The target is an NTF2-related export protein from Parachela, possibly a single domain of it: MADFRVQFEEIGGAFVQHFYNLFDNANAESRANNLIPLFLNEQCFQTYENSKASGVEAIRACLQKLSFQKIQRSITTVDCQPLSDGVLVGVMGMVKTDEDPVHSYSETFVLRATNNNFFITNHIFRMAIHNVG

The starting binder is a 122-residue nanobody: QVQLVESGGGVVQAGGSLRLSCAASGSGFGIDFLAWYRQAPGNVRRLVAAINTFQPEPNYEDSVRGRFTISRDNAENTVSLQMNSLKPEDTAIYYCNVLFITRDTYQFGISWGQGTQVTVSS

Predicted complex (target, then binder):
């Protein structure tokens, strides 16, 4: 059984690498199917840019809409904080999809444990694009 | 399923050395984090040393830095903890720990060994 007060850094860091390995190496068709097992059934919420989803079937639909073929990622920092029964994870980094420009991004996960497995209950992804002109 | 078997614990005099070993068995998983934790009587389990593929160097608790060395043998799927210059305060049950993902079902999970006692007598 996980002890989040002790293990939050290790759990959060390893989770981010697993998530991105699945996310970045999947094609558009397989990405949703590969990632859905990481989400907690009907107790999960996702904000992905302007798309909001509740529950795994809505999240699957949102993930299936991501159509890029190639993605390159550079993680700048992973911040983790313990929760009473989980881990809050914040990621800042840079991504490039297909031939698009490189963008900074912010990504947040809340993880909860069930029977020695960890599941996402909350997920937020945002391109960190500021209108500077 | 990832199963962990620890070995190498025992009783040793202060200043002595021990080498702990942990073998991970099972198939169909990837392991990106391997660690040793310890639990002294009446205390919570605490990280001692870890290998994290996302970090260039192993991580160590301050009190063991320079005395303990964690290493991984991917060919034998084992993680070891070389403990030198042992002190009475190192007395604890030592637990092997991994964080893993299953390749077929993509679940992200945790596994612990049963623990091995290390006792350092003065």
């Amino acid at each position: 059984m996980a002890d989040f007060r002790v293990q939050f850094e290790e759990i959060g860091g390893a989770f981010v690498q697993h998530f991105y390995n699945l996310f970045d190496n999947a094609n558009a068709e397989s990405r949703a199917n590969n990632l859905i097992p990481l989400f907690l059934n009907e107790q999960c919420f996702q904000t992905y840019e302007n798309s909001k989803a509740s529950g795994v079937e809505a999240i699957r639909a949102c993930l299936q809409k991501l159509s890029f073929q190639k993605i390159q990622r550079s993680i700048t920092t992973v911040d983790c904080q313990p929760l009473s029964d989980g881990v809050l994870v914040g990621v800042m980094g840079m991504v490039k999809t297909d031939e698009d420009p490189v963008h900074s991004y912010s990504e947040t996960f809340v993880l909860r444990a069930t029977n020695n497995n960890f599941f996402i209950t909350n997920h937020i992804f945002r391109m960190a694009i500021h209108n500077v002109g | 399923q990832v199963q962990l078997v620890e070995s190498g614990g025992g009783v040793v005099q202060a200043g002595g050395s021990l080498r702990l070993s942990c073998a991970a068995s099972g198939s169909g998983f990837g392991i990106d984090f391997l660690a040793w934790y310890r639990q002294a009587p009446g205390n919570v389990r605490r990280l001692v040393a870890a290998i994290n593929t996302f970090q260039p160097e192993p991580n160590y608790e301050d009190s063991v830095r320079g005395r303990f060395t964690i290493s991984r043998d991917n060919a034998e799927n084992t993680v070891s903890l070389q403990m030198n210059s042992l002190k009475p305060e190192d007395t604890a049950i030592y637990y092997c720990n991994v964080l893993f993902i299953t390749r077929d079902t993509y679940q992200f999970g945790i596994s612990w060994g049963q623990g091995t006692q290390v006792t350092v007598s003065s």

The site on the target combines a helical face, including Gln7, Glu10, Ala14 and His18, with a loop and strand around Asn116 and Phe118. The binder's CDR1 and CDR2 meet the helical face, while CDR3 spans both parts and pairs its backbone with the target's. Numbering is sequential along each chain and follows no antibody scheme. All structures and outcomes here are computed predictions, unverified by measurement.

Following Phe33Leu and Asn97Lys, the target is predicted to be bound far worse than by the starting design. Originally, binder Phe33 rests against target Glu10 and binder Asn97 hydrogen-bonds to target Gln7. The variant cannot be placed reliably on the target, and the pair alone does not tell us which swap is responsible.

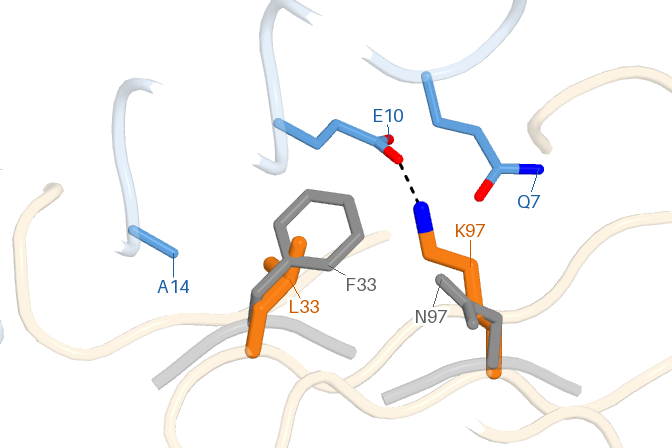
Phe33Leu and Asn97Lys, with old side chains gray, new ones orange, and target Gln7, Glu10 and Ala14 blue. Dashes in these pictures mark polar contacts in a single prediction; the text counts only contacts that most of the models share.

For Phe33Leu alone, the model predicts greatly impaired binding. Leucine still touches target Glu10, while binder Tyr106 loses target Pro37 and gains a backbone hydrogen bond to target His18. These shifts hardly explain so large a loss, but it evidently does not require Asn97Lys.

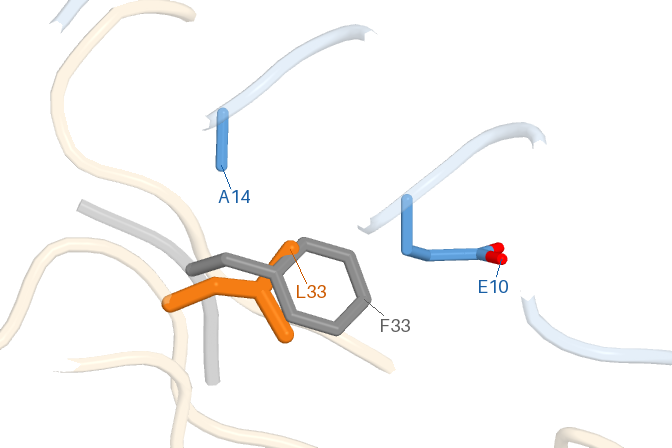
Phe33Leu beside target Glu10 and Ala14.

Ile101Val is predicted to improve binding, and this variant becomes the current lead. The shorter CDR3 side chain keeps target His18 and releases Leu22, and binder Tyr106 gains a backbone hydrogen bond to His18. Trimming one carbon may let the loop settle, though that bond also appears with Phe33Leu and so guarantees nothing.

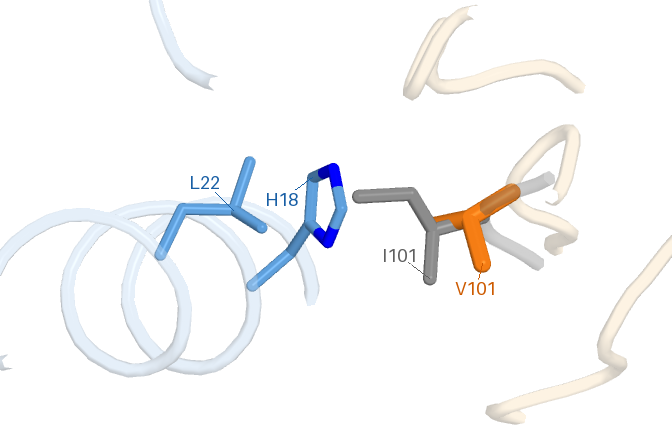
Ile101Val beside target His18 and Leu22.

If Phe33Val is engineered into this binder, the target is expected to find it a far tighter partner, and the swap is kept. Valine retains the contact with target Glu10. Binder Phe54 now reaches target Gly13 and Ala14, and binder Leu99 reaches target Phe118, although binder Phe108 leaves target His18. A compact, beta-branched residue may let its neighbours close in where phenylalanine and leucine do not.

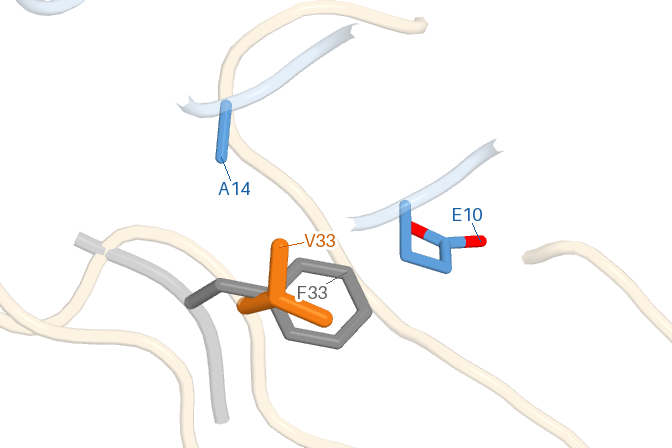
Phe33Val beside target Glu10 and Ala14.

The predicted affinity conferred by Asp32Asn with Phe54Thr roughly equals that of the current lead, so neither is adopted. Binder residue 32 only grazes the target in either form. Threonine at 54 trades the ring's contacts with target Glu10, Gly13 and Ala14 for one with Gln17. The swaps could each be neutral or could offset one another.

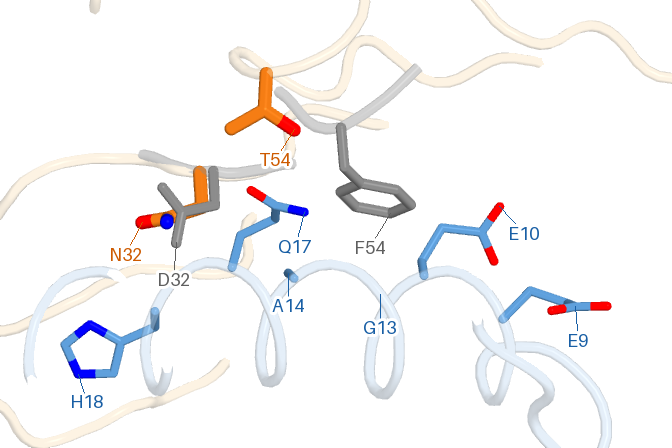
Asp32Asn and Phe54Thr near target Glu10, Gly13, Ala14, Gln17 and His18.

After Leu99Phe, the target is predicted to be held far more weakly than by the current lead. The new CDR3 ring keeps target Glu10 and Ile11 but exchanges Phe118 for Ala14, and binder Phe54 loses target Gly13 and Ala14. Despite new contacts elsewhere, the extra bulk seems to displace a neighbour.

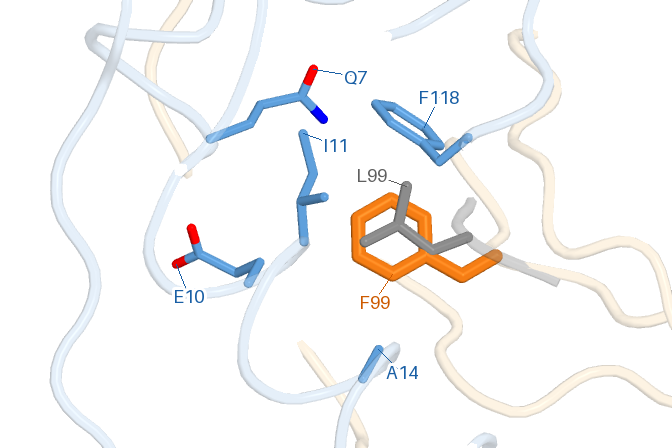
Leu99Phe among target Glu10, Ile11, Ala14 and Phe118.

For Val33Arg, the model predicts severely impaired binding. Arginine adds a salt bridge to target Glu10, which valine merely touches, but binder Phe54 loses target Gly13 and Ala14, and binder Leu99 loses target Glu10. Pairing charges apparently cannot repay the packing that a long side chain disturbs.

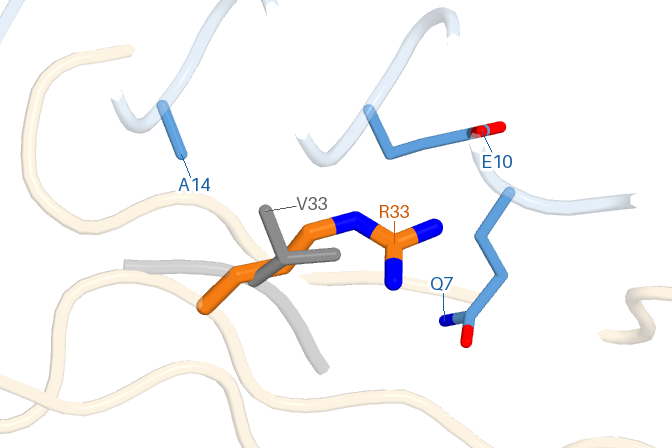
Val33Arg beside target Gln7, Glu10 and Ala14.

Tyr106Gln is expected to impair binding. The CDR3 tyrosine lies against target Leu22 and Asn34 and makes a backbone hydrogen bond to His18, whereas glutamine touches only target Pro37. The broad ring likely steadies this part of the loop better than a flexible polar chain can.

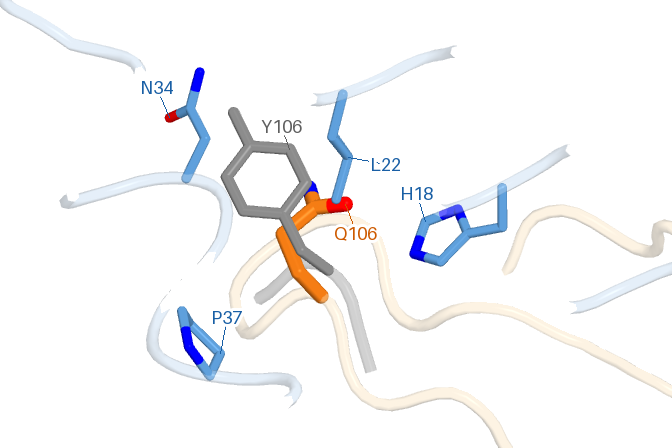
Tyr106Gln among target His18, Leu22, Asn34 and Pro37.

With Ala50Asn built in, the target is expected to find the binder an essentially unchanged partner. Alanine in CDR2 scarcely reaches target Glu10, and asparagine hydrogen-bonds to it. The new bond may only repay the cost of taking polar groups out of water, and alanine stays.

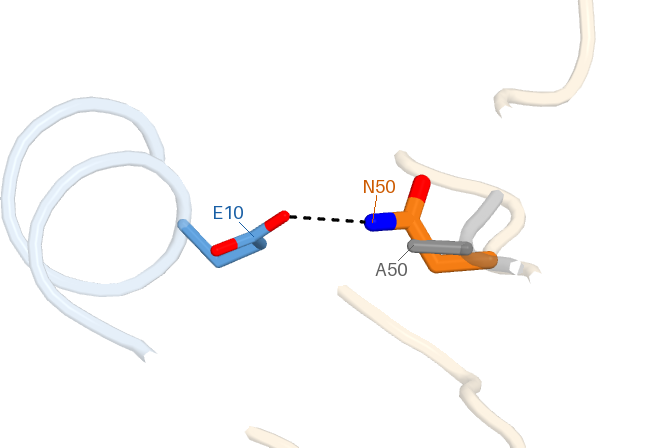
Ala50Asn beside target Glu10.

The modelled affinity conferred by Asn52Tyr with Phe54Tyr exceeds that of the current lead, and both are carried forward. Binder residue 52 hydrogen-bonds to target Glu10 before and after. The ring at 54 still covers target Gly13 and Ala14, exchanges Glu10 for Gln17, and adds a hydrogen bond to the Ala14 backbone. This variant alone cannot divide the credit.

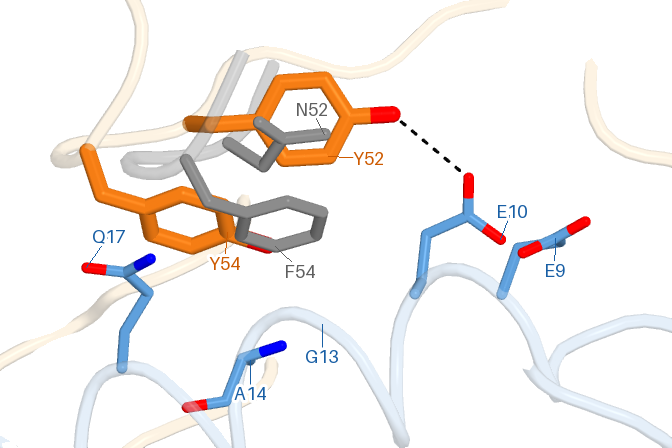
Asn52Tyr and Phe54Tyr near target Glu10, Gly13, Ala14 and Gln17.

Following the reversal Tyr52Asn, the target is predicted to be bound worse than by the current lead. The tyrosine's hydrogen bond to target Glu10 disappears, and asparagine now finds no lasting contact. Binder Tyr52 therefore contributes in its own right, at least alongside Tyr54, perhaps through its longer reach.

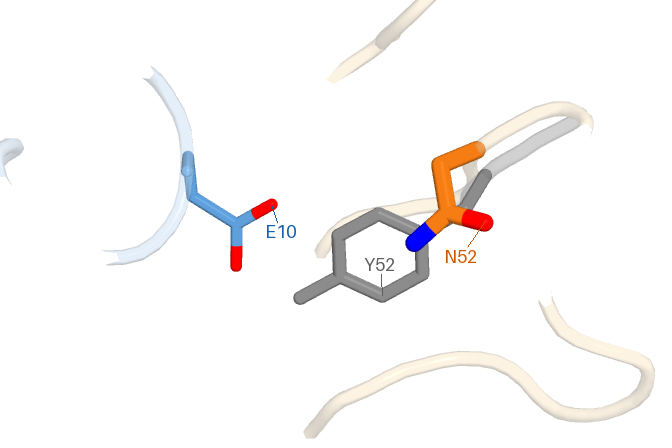
Tyr52Asn beside target Glu10.

For Tyr54Asn, the computed result is impaired binding. Asparagine touches and hydrogen-bonds to target Gln17 but gives up Gly13 and Ala14, including the backbone bond. Those small target residues leave a flat patch of helix that a ring plausibly covers better.

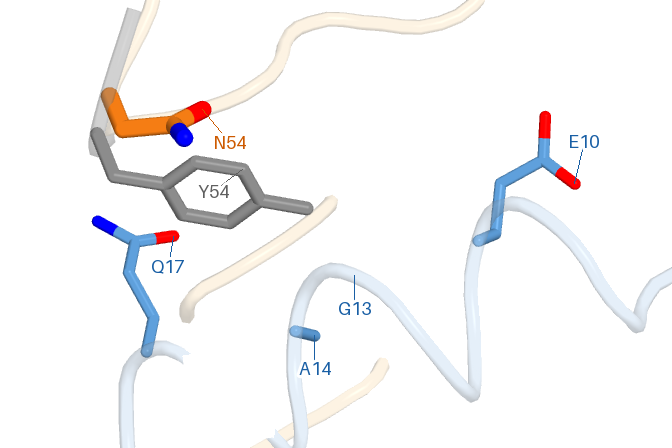
Tyr54Asn near target Gly13, Ala14 and Gln17.

Tyr54Trp is predicted to make little difference to binding, so tyrosine remains. Tryptophan covers target Gly13, Ala14 and Gln17 without the backbone hydrogen bond, while binder Tyr52 and Leu99 gain packing against target Glu10 and Ala14, respectively. The bond seems either dispensable or replaceable by packing.

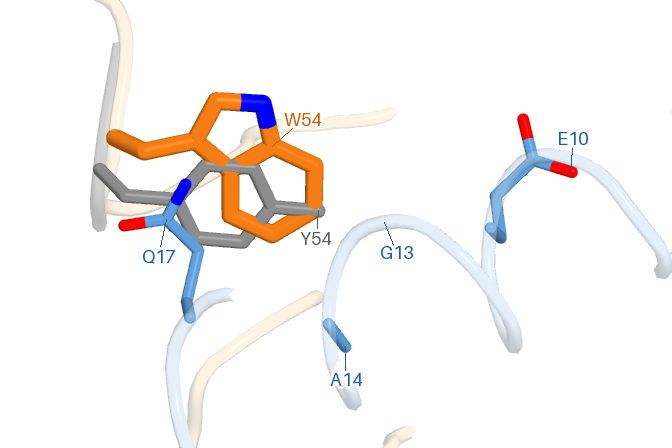
Tyr54Trp near target Gly13, Ala14 and Gln17.

If Tyr54Pro is introduced, the target is expected to find the binder a looser partner. Proline keeps none of the tyrosine's contacts, makes no stable ones of its own, and may also constrain CDR2. An aromatic ring appears useful in this lead, although the earlier tolerance of threonine, alongside Asp32Asn and before Tyr52, suggests that its value depends on context.

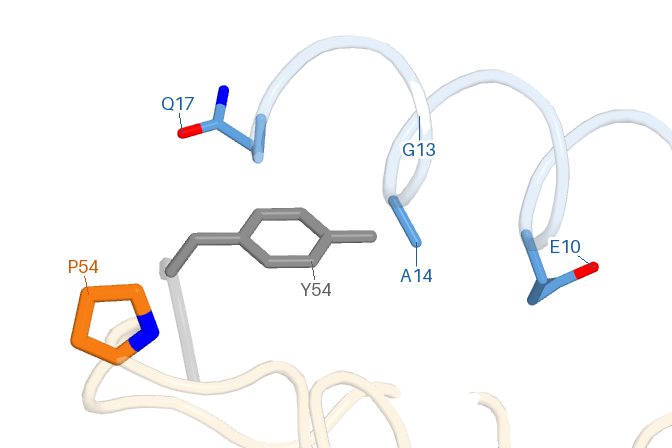
Tyr54Pro near target Gly13, Ala14 and Gln17.

The computed affinity conferred by Phe108Gln trails far behind that of the current lead. The CDR3 phenylalanine nestles among target Ile11, Ala14, Phe15 and Phe118, and its backbone bonds to that of Phe118. With glutamine, the model finds no dependable binding arrangement, which suggests that the ring is a hydrophobic anchor.

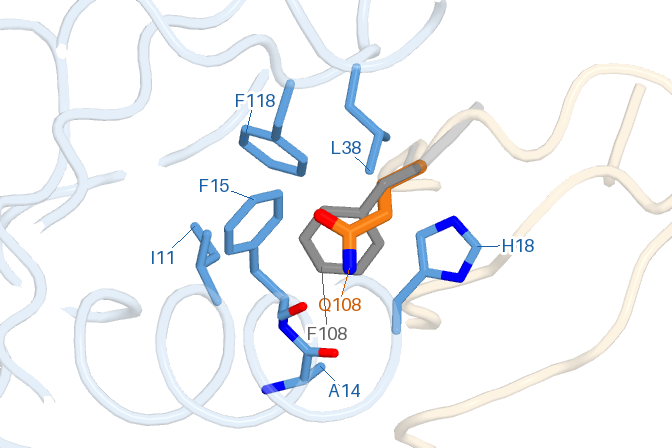
Phe108Gln, laid onto the earlier design's pose, among target Ile11, Ala14, Phe15 and Phe118.

Following Gly109Leu, the target is predicted to be bound about as well as by the current lead. Glycine only brushes target Asn116, Asn117 and Phe118, while leucine lies against the two asparagines. A hydrophobic side chain may gain little from such polar partners, and glycine is retained.

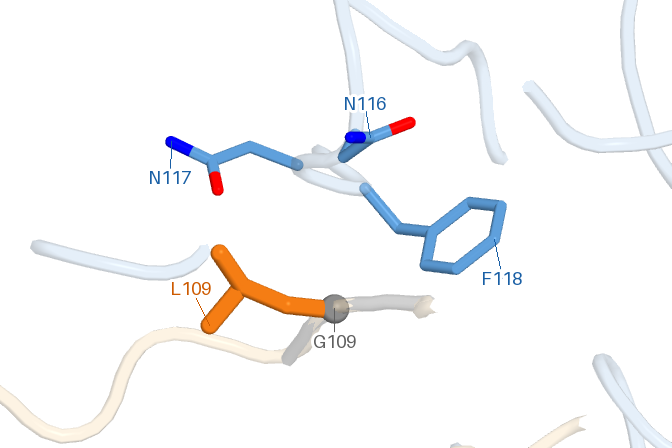
Gly109Leu beside target Asn116, Asn117 and Phe118.

The modelled result for Val33Asp is greatly impaired binding. In this setting both residues only skim target Glu10 and Ala14, yet with aspartate, binder Tyr54 loses its packing and hydrogen bond at target Ala14. A negative charge near Glu10 probably unsettles the area, so small size alone seems insufficient.

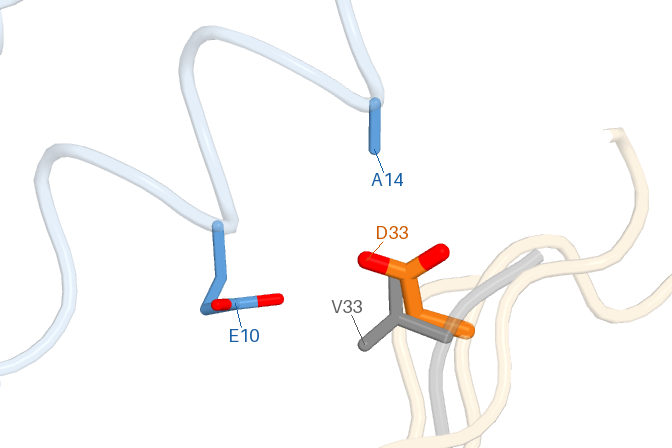
Val33Asp beside target Glu10 and Ala14.

The best design overall carries Phe33Val, Asn52Tyr, Phe54Tyr and Ile101Val. It has a confidently modelled interface and is predicted to bind far better than the starting nanobody: QVQLVESGGGVVQAGGSLRLSCAASGSGFGIDVLAWYRQAPGNVRRLVAAIYTYQPEPNYEDSVRGRFTISRDNAENTVSLQMNSLKPEDTAIYYCNVLFVTRDTYQFGISWGQGTQVTVSS

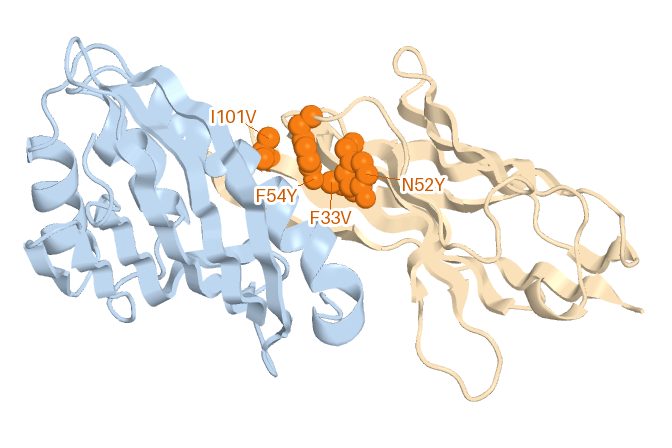
The whole final complex, with the target pale blue, the binder pale orange and side chains that differ from the start as orange spheres.

Against this target, the predictions favor a CDR3 with hydrophobic Phe108 seated between helix and strand, aromatic Tyr106 against target Leu22 and Asn34, and modest aliphatic residues nearby: leucine over phenylalanine at 99, and valine over isoleucine at 101. Binder Phe108 and Ile110 pair their backbones with target Phe118 and Asn116, and binder Tyr37, Asn97 and Trp112 surround target Gln7, though no swap isolates these interactions.

Along the helix, the predictions favor a compact, uncharged valine at binder position 33, a tyrosine at 52 that reaches target Glu10, and tyrosine or tryptophan at 54 over target Gly13 and Ala14. They disfavor larger or charged residues at binder position 33, asparagine or proline at 54, and glutamine in place of the rings at 106 and 108. An added hydrogen bond or salt bridge brings no assured gain in predicted affinity, especially when it costs neighbouring residues their packing.